# Designing a nanobody against Thermosipho FliJ

Target, the flagellar protein FliJ from Thermosipho (possibly one domain of it): MKFRLQKLLDIAIKEEELRKQELFKVRKEKENLLNEIEKNRKYLDNLENEFIGKKIQGNYLHMLLEIKQNGELYLENLYKKLEHVENLEQKILKEYLEKRKERMSFEKLKERAIQKFRIEQQRKENKNMDEIAERKFFFGGER

Starting nanobody: DVQLVESGGGLVQPGGSLRLSCAASESFFSLRRMAWYRQGPGEQRELVAVINPDGSTNYADSVKGRFTISRDNAKNMVYLLMSNLRPEDTAVYYCNRGYSGPWGQGTQVTVSS

Modelled complex:
């Protein structure tokens, strides 16, 4: 039995897998950004112990403030990248779900075609068995 | 973009209490460290309390035991509960993610006999 839409089902399977692979890649990038954000935040937290409770005076505290401010700027850049990656993830997730729905629709059509084929094969076997029984009745039932 | 709105300041007597609030309009609030700063007249800005994404906190020695920082990630809010207030706590209080901008307008706390 050949499913007439098998080529379209095969294409839908491949398209779904491509979007799944893209989703995995963007989620990996998101994980890497979250780890980088955590690492940089912990570094800045350690520096903050030098600032808490102090007025910003003197060359040492001024230098630490500049290091802290540069680190916060870098961290803000990481948050902007995370926002972009999350938007991309949502776009790819939507595309993946659409391709999955298409593949599932073709698989349901294939399932119905298989059932129809089985029903027609059973009808042909029933007709053949009825003809054999009729021949045995008329010719003395050999076997 | 980011907007920080402080409120809850006022005039109180020594030994009094106030609760400051900060509304932050920004993405990823729950991942951000938040802090309260204060600045007295003619003084540099001072970091007084920090709350991290995991809920851990740090305080300046001058306010430890008297101030409590907290956050509500669902509402994008940061709070500073100030008790046993002293005249030296008089300042404009600001919330922020760090020393870099943007800054809000702040909220004035005046402790006066």
């Amino acid at each position: 039995m050949k499913f007439r839409l098998q080529k379209l089902l095969d294409i839908a399977i491949k398209e779904e897998e491509l979007r799944k692979q893209e989703l995995f890649k963007v989620r990996k990038e998101k994980e890497n950004l979250l780890n980088e954000i955590e690492k940089n935040r912990k570094y800045l937290d350690n520096l903050e112990n030098e600032f808490i409770g102090k007025k910003i005076q003197g060359n040492y505290l001024h230098m630490l403030l500049e290091i802290k401010q540069n680190g916060e700027l870098y961290l803000e850049n990481l948050y902007k990248k995370l926002e972009h990656v999350e938007n991309l993830e949502q776009k790819i997730l939507k595309e993946y779900l659409e391709k999955r729905k298409e593949r599932m629709s073709f698989e349901k059509l294939k399932e119905r075609a298989i059932q129809k084929f089985r029903i027609e094969q059973q009808r042909k076997e029933n007709k053949n068995m009825d003809e054999i029984a009729e021949r045995k009745f008329f010719f003395g039932g050999e076997r | 973009d980011v907007q920080l709105v402080e409120s809850g300041g006022g005039l109180v007597q020594p030994g009094g209490s106030l609760r400051l609030s900060c509304a932050a309009s920004e993405s990823f609030f729950s991942l951000r460290r938040m802090a309260w700063y204060r600045q007295g007249p003619g003084e540099q800005r001072e970091l007084v309390a920090v709350i991290n994404p995991d809920g851990s906190t740090n305080y300046a020695d001058s306010v430890k035991g008297r101030f409590t920082i907290s956050r509500d990630n669902a509402k994008n809010m940061v709070y500073l509960l100030m008790s046993n207030l002293r005249p030296e706590d008089t300042a404009v209080y600001y919330c922020n993610r760090g020393y870099s901008g943007p800054w809000g307008q702040g909220t004035q706390v005046t402790v006066s006999s």

The site is mostly helical, with a loop that includes target Ile52, Gly53 and Ile56. Its acidic residues include Asp45, Glu48, Glu72 and Glu76, and it offers packing surfaces at Phe51, Leu65, Tyr79 and Leu82. The starting binder meets it with all three CDR loops and part of the framework.

All structures and binding effects here are computed, and none is measured. Numbering runs sequentially along each chain, without an antibody scheme. Every mutation is in the binder, and each candidate is built on and compared with the running best, initially the starting design.

## 1. Arg32Lys and Pro53Ser

With Arg32Lys in CDR1 and Pro53Ser in CDR2, the modelled complex seems much more loosely bound. Binder Arg32 normally forms a salt bridge with target Glu76 and lies against Tyr79, while binder Pro53 rests on target Arg41. Lysine keeps the charge but lacks the flat guanidinium group, and serine loosens the backbone. Either could matter, but the candidate has no reliable pose to examine. The starting design stays.

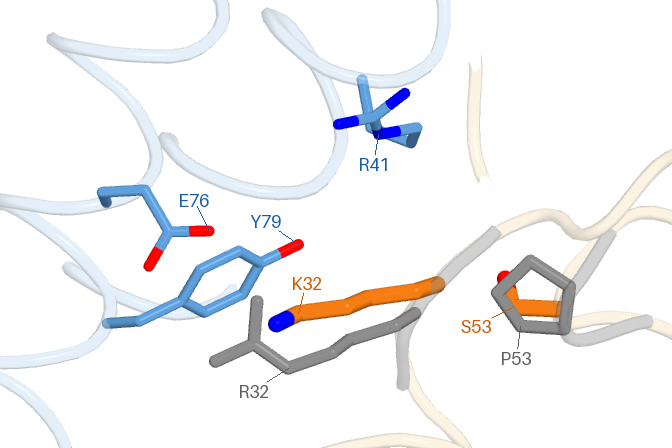
Arg32Lys and Pro53Ser with target Arg41, Glu76 and Tyr79, showing old side chains in gray, new ones in orange and target residues in blue. These views use one predicted model apiece and draw its polar contacts as dashes; the description keeps to bonds found in a majority of the models.

## 2. Leu31Phe and Pro53Arg

The Leu31Phe, Pro53Arg variant's predicted engagement with the target fades. Binder Leu31, in CDR1, hydrogen-bonds to target Tyr79 through its backbone, a bond that needs no particular side chain. Arginine at 53 would bring a positive charge near target Arg41. Repulsion is plausible, though the pose is too uncertain to confirm it. Neither mutation is kept.

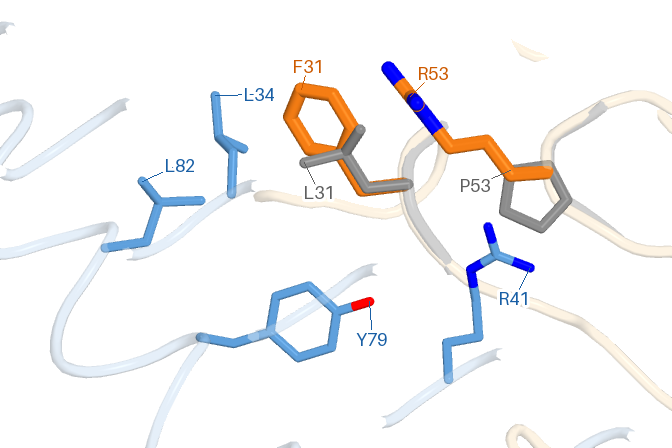
Leu31Phe and Pro53Arg laid onto the earlier pose, with target Leu34, Arg41, Tyr79 and Leu82.

## 3. Leu31Trp and Val50His

The likely effect of Leu31Trp with Val50His is that binding gets much weaker. Tryptophan adds considerable bulk near target Tyr79. Binder Val50, in CDR2, has no consistent target contact, so a polar ring there might disturb the nanobody itself. No dependable pose emerges to separate these possibilities, and both mutations are dropped.

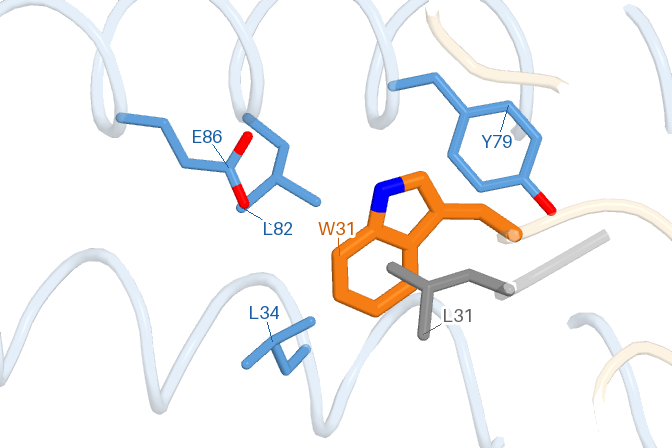
Leu31Trp with target Leu34, Tyr79, Leu82 and Glu86.

## 4. Leu31Met, Arg32Leu and Pro53Gln

Leu31Met, Arg32Leu and Pro53Gln together have essentially no effect on predicted binding. Binder Met31 lies against target Tyr79, and binder Gln53 keeps the contact with target Arg41. Binder Leu32 gives up the Glu76 salt bridge and only grazes target Glu72.

Elsewhere, binder Phe28 leaves target Leu82 and Glu83, and binder Tyr99 leaves target Leu65. Framework Gln44 and Arg45 gain contacts with target Ile56, which may offset the losses. The running best is unchanged.

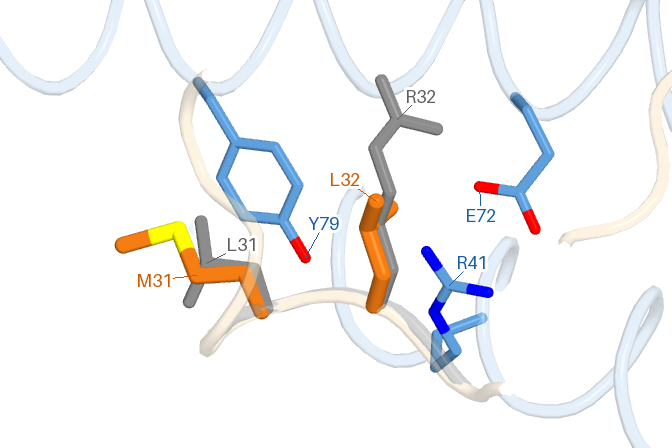
Leu31Met and Arg32Leu with target Arg41, Glu72 and Tyr79, the old binder laid onto the new pose.

## 5. Ser27Arg, Phe28Asn and Leu31Tyr

With Ser27Arg, Phe28Asn and Leu31Tyr, all in CDR1, the modelled complex seems more loosely bound. Binder Ser27 only brushes target Glu83, but binder Phe28 covers target Tyr79, Leu82, Glu83 and Glu86, a surface that small, polar asparagine would struggle to match. Position 31 also receives an aromatic ring again. The pose is unresolved, so the cause remains open and the starting design stays.

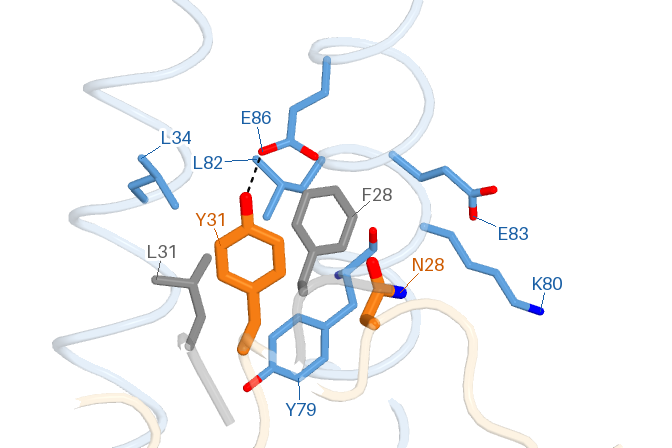
Leu31Tyr and Phe28Asn with target Leu34, Tyr79, Leu82, Glu83 and Glu86.

## 6. Arg32Phe, Asn52Ser and Gly98Pro

The Arg32Phe, Asn52Ser, Gly98Pro variant's engagement with the target is predicted to intensify. Binder Phe32 trades the salt bridge for broad packing against target Glu72, Leu75, Glu76 and Tyr79, suggesting that a ring can use the carbon-rich parts of this acidic patch. Binder Ser52 (CDR2) and Pro98 (CDR3), like their predecessors, hardly reach the target.

Binder Phe28 shifts from target Leu82 and Glu83 toward Glu76 and Lys80, and binder Pro53 loses its packing on target Arg41. No single mutation can take the credit, and all three enter the running best.

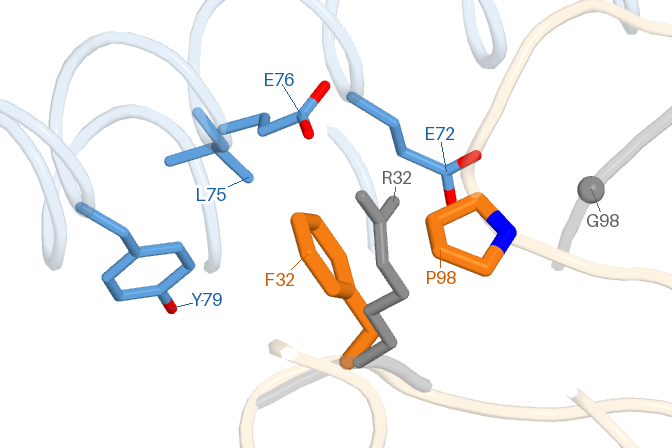
Arg32Phe and Gly98Pro with target Glu72, Leu75, Glu76 and Tyr79, the old binder laid onto the new pose.

## 7. Asn58Lys and Tyr99Trp

The likely effect of Asn58Lys with Tyr99Trp is that binding gets stronger. In CDR2, Lys58 keeps the contact with target Ile52 and adds Asn49. In CDR3, Tyr99 of the running best touches target Leu73 and hydrogen-bonds to Glu76, whereas Trp99 settles against target Phe51, Ile56, Leu61, Leu64 and Lys68. The large indole plausibly suits this mostly hydrophobic patch, though the lysine may contribute too. Both mutations are carried forward.

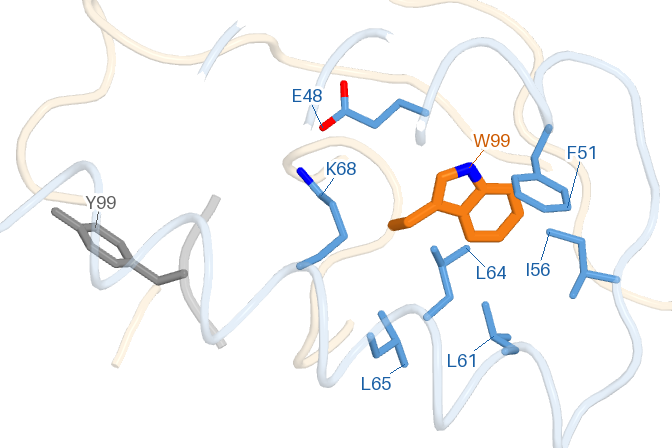
Tyr99Trp with target Phe51, Ile56, Leu61, Leu64 and Lys68, the old binder laid onto the new pose.

## 8. Phe28Tyr, Phe32Arg and Ser52Arg

Phe28Tyr, Phe32Arg and Ser52Arg together are predicted to be unfavorable. Binder Tyr28 keeps target Lys80 but loses Glu76 and Tyr79, and binder Arg32 exchanges broad packing for a salt bridge to target Glu76. Binder Arg52 gains salt bridges to target Asp45 and Glu48, while binder Arg33 rearranges and loses its hydrogen bond to target Asn49. The new charge pairs apparently do not make up for the lost contacts, and the candidate is set aside.

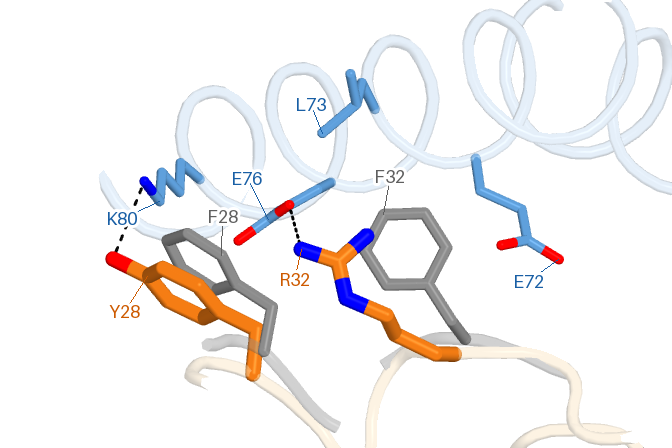
Phe32Arg and Phe28Tyr with target Glu72, Leu73, Glu76 and Lys80, the old binder laid onto the new pose.

## 9. Phe32Tyr and Trp99Phe

With Phe32Tyr and Trp99Phe, the modelled complex seems more loosely bound. Binder Tyr32 gains a hydrogen bond to target Glu76 but leaves Leu75 and Tyr79. Binder Phe99 keeps the hydrophobic contacts while exchanging target Lys68 for Glu48. Reduced packing at 32 or the smaller ring at 99 could be responsible. Neither is kept.

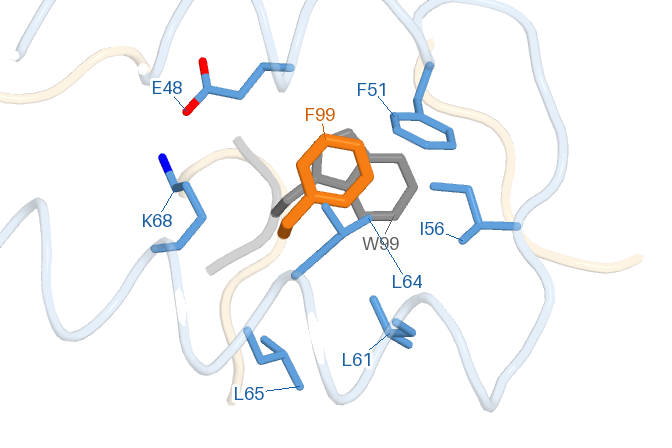
Trp99Phe with target Glu48, Phe51, Ile56, Leu61, Leu64 and Lys68.

## 10. Phe32Tyr and Arg97Lys

The Phe32Tyr, Arg97Lys variant's engagement with the target likely fades. Binder Tyr32 makes the same trade as before. In CDR3, Arg97 forms salt bridges with target Glu72 and Glu76, but Lys97, with its more compact charged tip, holds only Glu72. Binder Glu26 also comes near target Glu76, a potentially repulsive pairing. The running best stands.

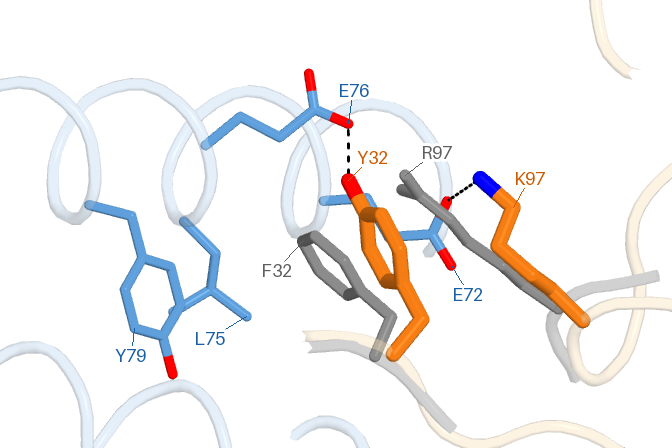
Phe32Tyr and Arg97Lys with target Glu72, Leu75, Glu76 and Tyr79.

## 11. Leu31Arg, Phe32Ile and Pro98Ser

The expected effect of Leu31Arg, Phe32Ile and Pro98Ser is that binding gets weaker. Binder Arg31 still rests on target Tyr79, but the short, branched Ile32 makes no lasting contact. In the running best, binder Pro98 lies against target Glu48 and hydrogen-bonds through its backbone to Lys68, whereas Ser98 only skims them. Nothing obvious replaces these contacts, and all three mutations are dropped.

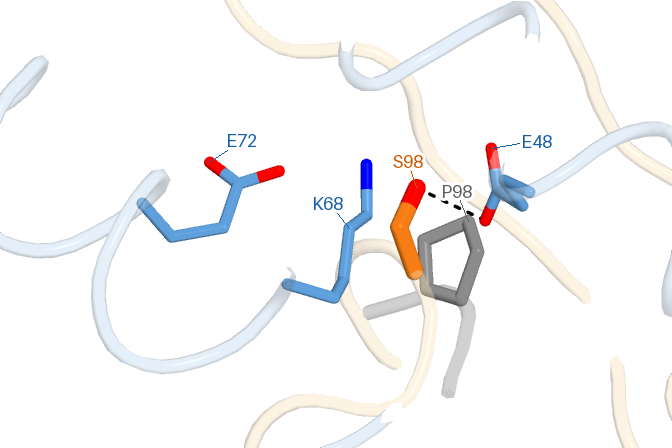
Pro98Ser with target Glu48, Lys68 and Glu72.

## 12. Phe28Tyr and Phe32Ser

Phe28Tyr with Phe32Ser is predicted to be strongly unfavorable. The two binder phenylalanines together cover a stretch of target helix from Glu72 to Lys80. Serine offers neither a broad surface nor a positive charge, and tyrosine adds a hydroxyl that must be accommodated. These explanations are tentative because no trustworthy pose is found. The running best is retained.

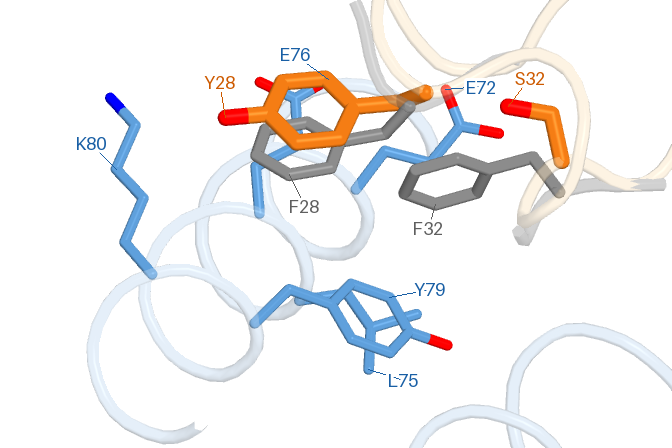
Phe28Tyr and Phe32Ser laid onto the earlier pose, with target Glu72, Leu75, Glu76, Tyr79 and Lys80.

## 13. Phe28Tyr, Phe32His and Pro53Val

With Phe28Tyr, Phe32His and Pro53Val, the modelled complex seems more loosely bound. None of the new side chains holds a consistent target contact. Little is lost at 53, where proline only brushes target Arg41, but both CDR1 rings give up their packing around target Glu76 and Tyr79. Aromatic character alone appears insufficient there, and the candidate is discarded.

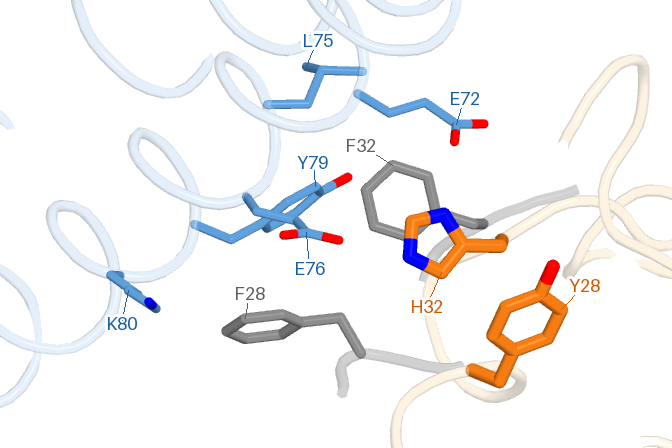
Phe32His and Phe28Tyr with target Glu72, Leu75, Glu76, Tyr79 and Lys80.

## 14. Phe32Arg and Pro98Gly

The Phe32Arg, Pro98Gly variant's engagement with the target likely intensifies. Both positions return to their starting residues. Binder Arg32 regains its salt bridge to target Glu76 and lies against Tyr79, while binder Gly98 gives up proline's contacts and just reaches target Glu72. Binder Phe28 moves back onto target Leu82, Glu83 and Glu86, and binder Arg33 loses its hydrogen bond to target Asn49.

Phe32Arg is also part of the losing candidate 8, so its value probably depends on the surrounding residues. Here it accompanies Phe28 and a more flexible CDR3. This candidate becomes the running best.

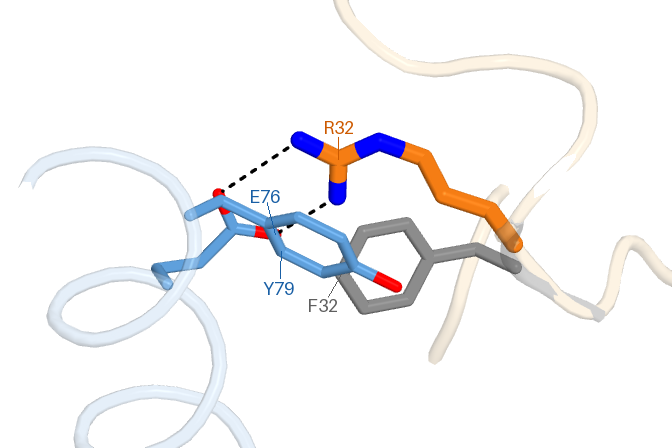
Phe32Arg with target Glu76 and Tyr79, the old binder laid onto the new pose.

## 15. Phe28Val and Trp99His

The likely effect of Phe28Val with Trp99His is that binding gets much weaker. Binder Val28 keeps target Tyr79 and Glu83 but no longer reaches Leu82 or Glu86. Binder His99 keeps target Leu65, Lys68 and Glu72 but loses the packing on Phe51 and a backbone hydrogen bond to Gln69. Shrinking both side chains probably costs more than a new hydrogen bond from binder Ser27 to target Glu83 repays. Neither mutation is kept.

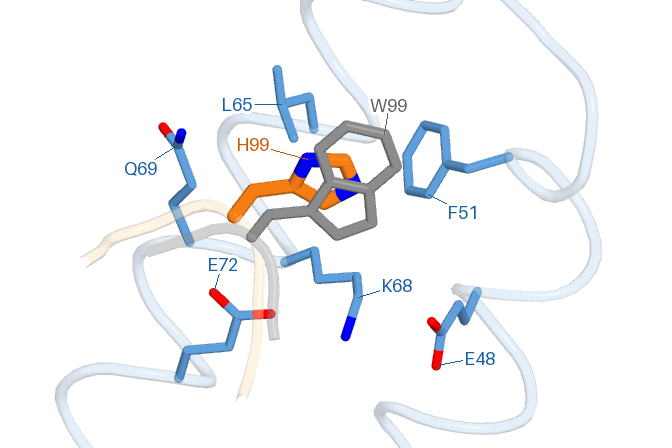
Trp99His with target Phe51, Leu65, Lys68, Gln69 and Glu72.

## 16. Ser52Thr and Tyr59Asn

Ser52Thr with Tyr59Asn, both in CDR2, has no appreciable predicted effect. Before and after, binder position 52 only grazes target Arg41 and Asp45, and binder position 59 only grazes target Ile52. Such peripheral contacts plausibly leave room for these substitutions. The running best is unchanged.

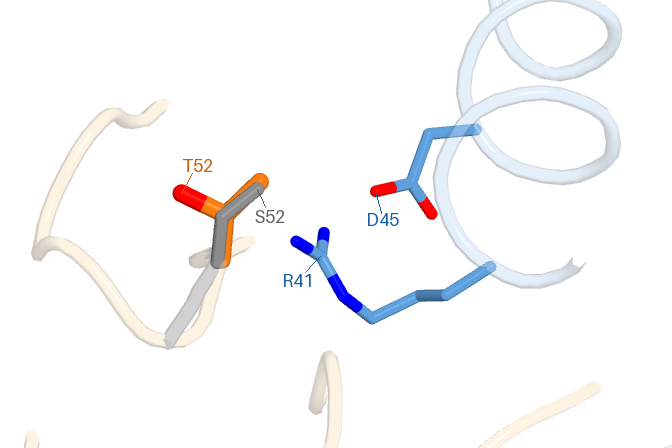
Ser52Thr with target Arg41 and Asp45.

## The overall best design

Candidate 14 is the overall best, differing from the start by Asn52Ser, Asn58Lys and Tyr99Trp. Its predicted binding is far stronger than the starting design's, and its modelled interface is moderately confident.

Final sequence: DVQLVESGGGLVQPGGSLRLSCAASESFFSLRRMAWYRQGPGEQRELVAVISPDGSTKYADSVKGRFTISRDNAKNMVYLLMSNLRPEDTAVYYCNRGWSGPWGQGTQVTVSS

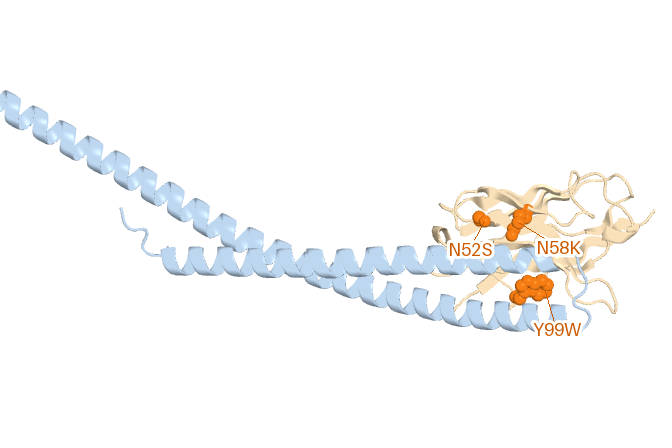
The final complex, with the target in pale blue, the binder in pale orange and side chains that differ from the start as orange spheres.

## What this target wants from a binder

The predictions favor large hydrophobic rings at two places: binder Phe28 over target Tyr79 and Leu82, and binder Trp99 against target Phe51, Leu65 and Lys68. They also favor positive charge facing the acidic helices, with binder Arg32 and Arg97 pairing with target Glu76, and binder Arg33 with target Asp45 and Glu48. Phenylalanine is a context-dependent alternative at 32.

Binder Lys58 adds hydrogen bonds to target Asn49 and the Asp45 backbone, and binder Ser100 bonds to target Glu72. Framework Gln44, Glu46 and Leu47 hold the target loop around Gly53 and Ile56. Small polar residues appear adequate at binder position 52.

Since every mutation is tested alongside others, the cautions are inferences. The predictions argue against replacing Phe28, even with tyrosine, against aromatic rings at 31, against serine, isoleucine, histidine or tyrosine at 32, and against shrinking Trp99. They give no support to swapping lysine for arginine at 32 or 97, or to adding salt bridges at the expense of packing around target Tyr79.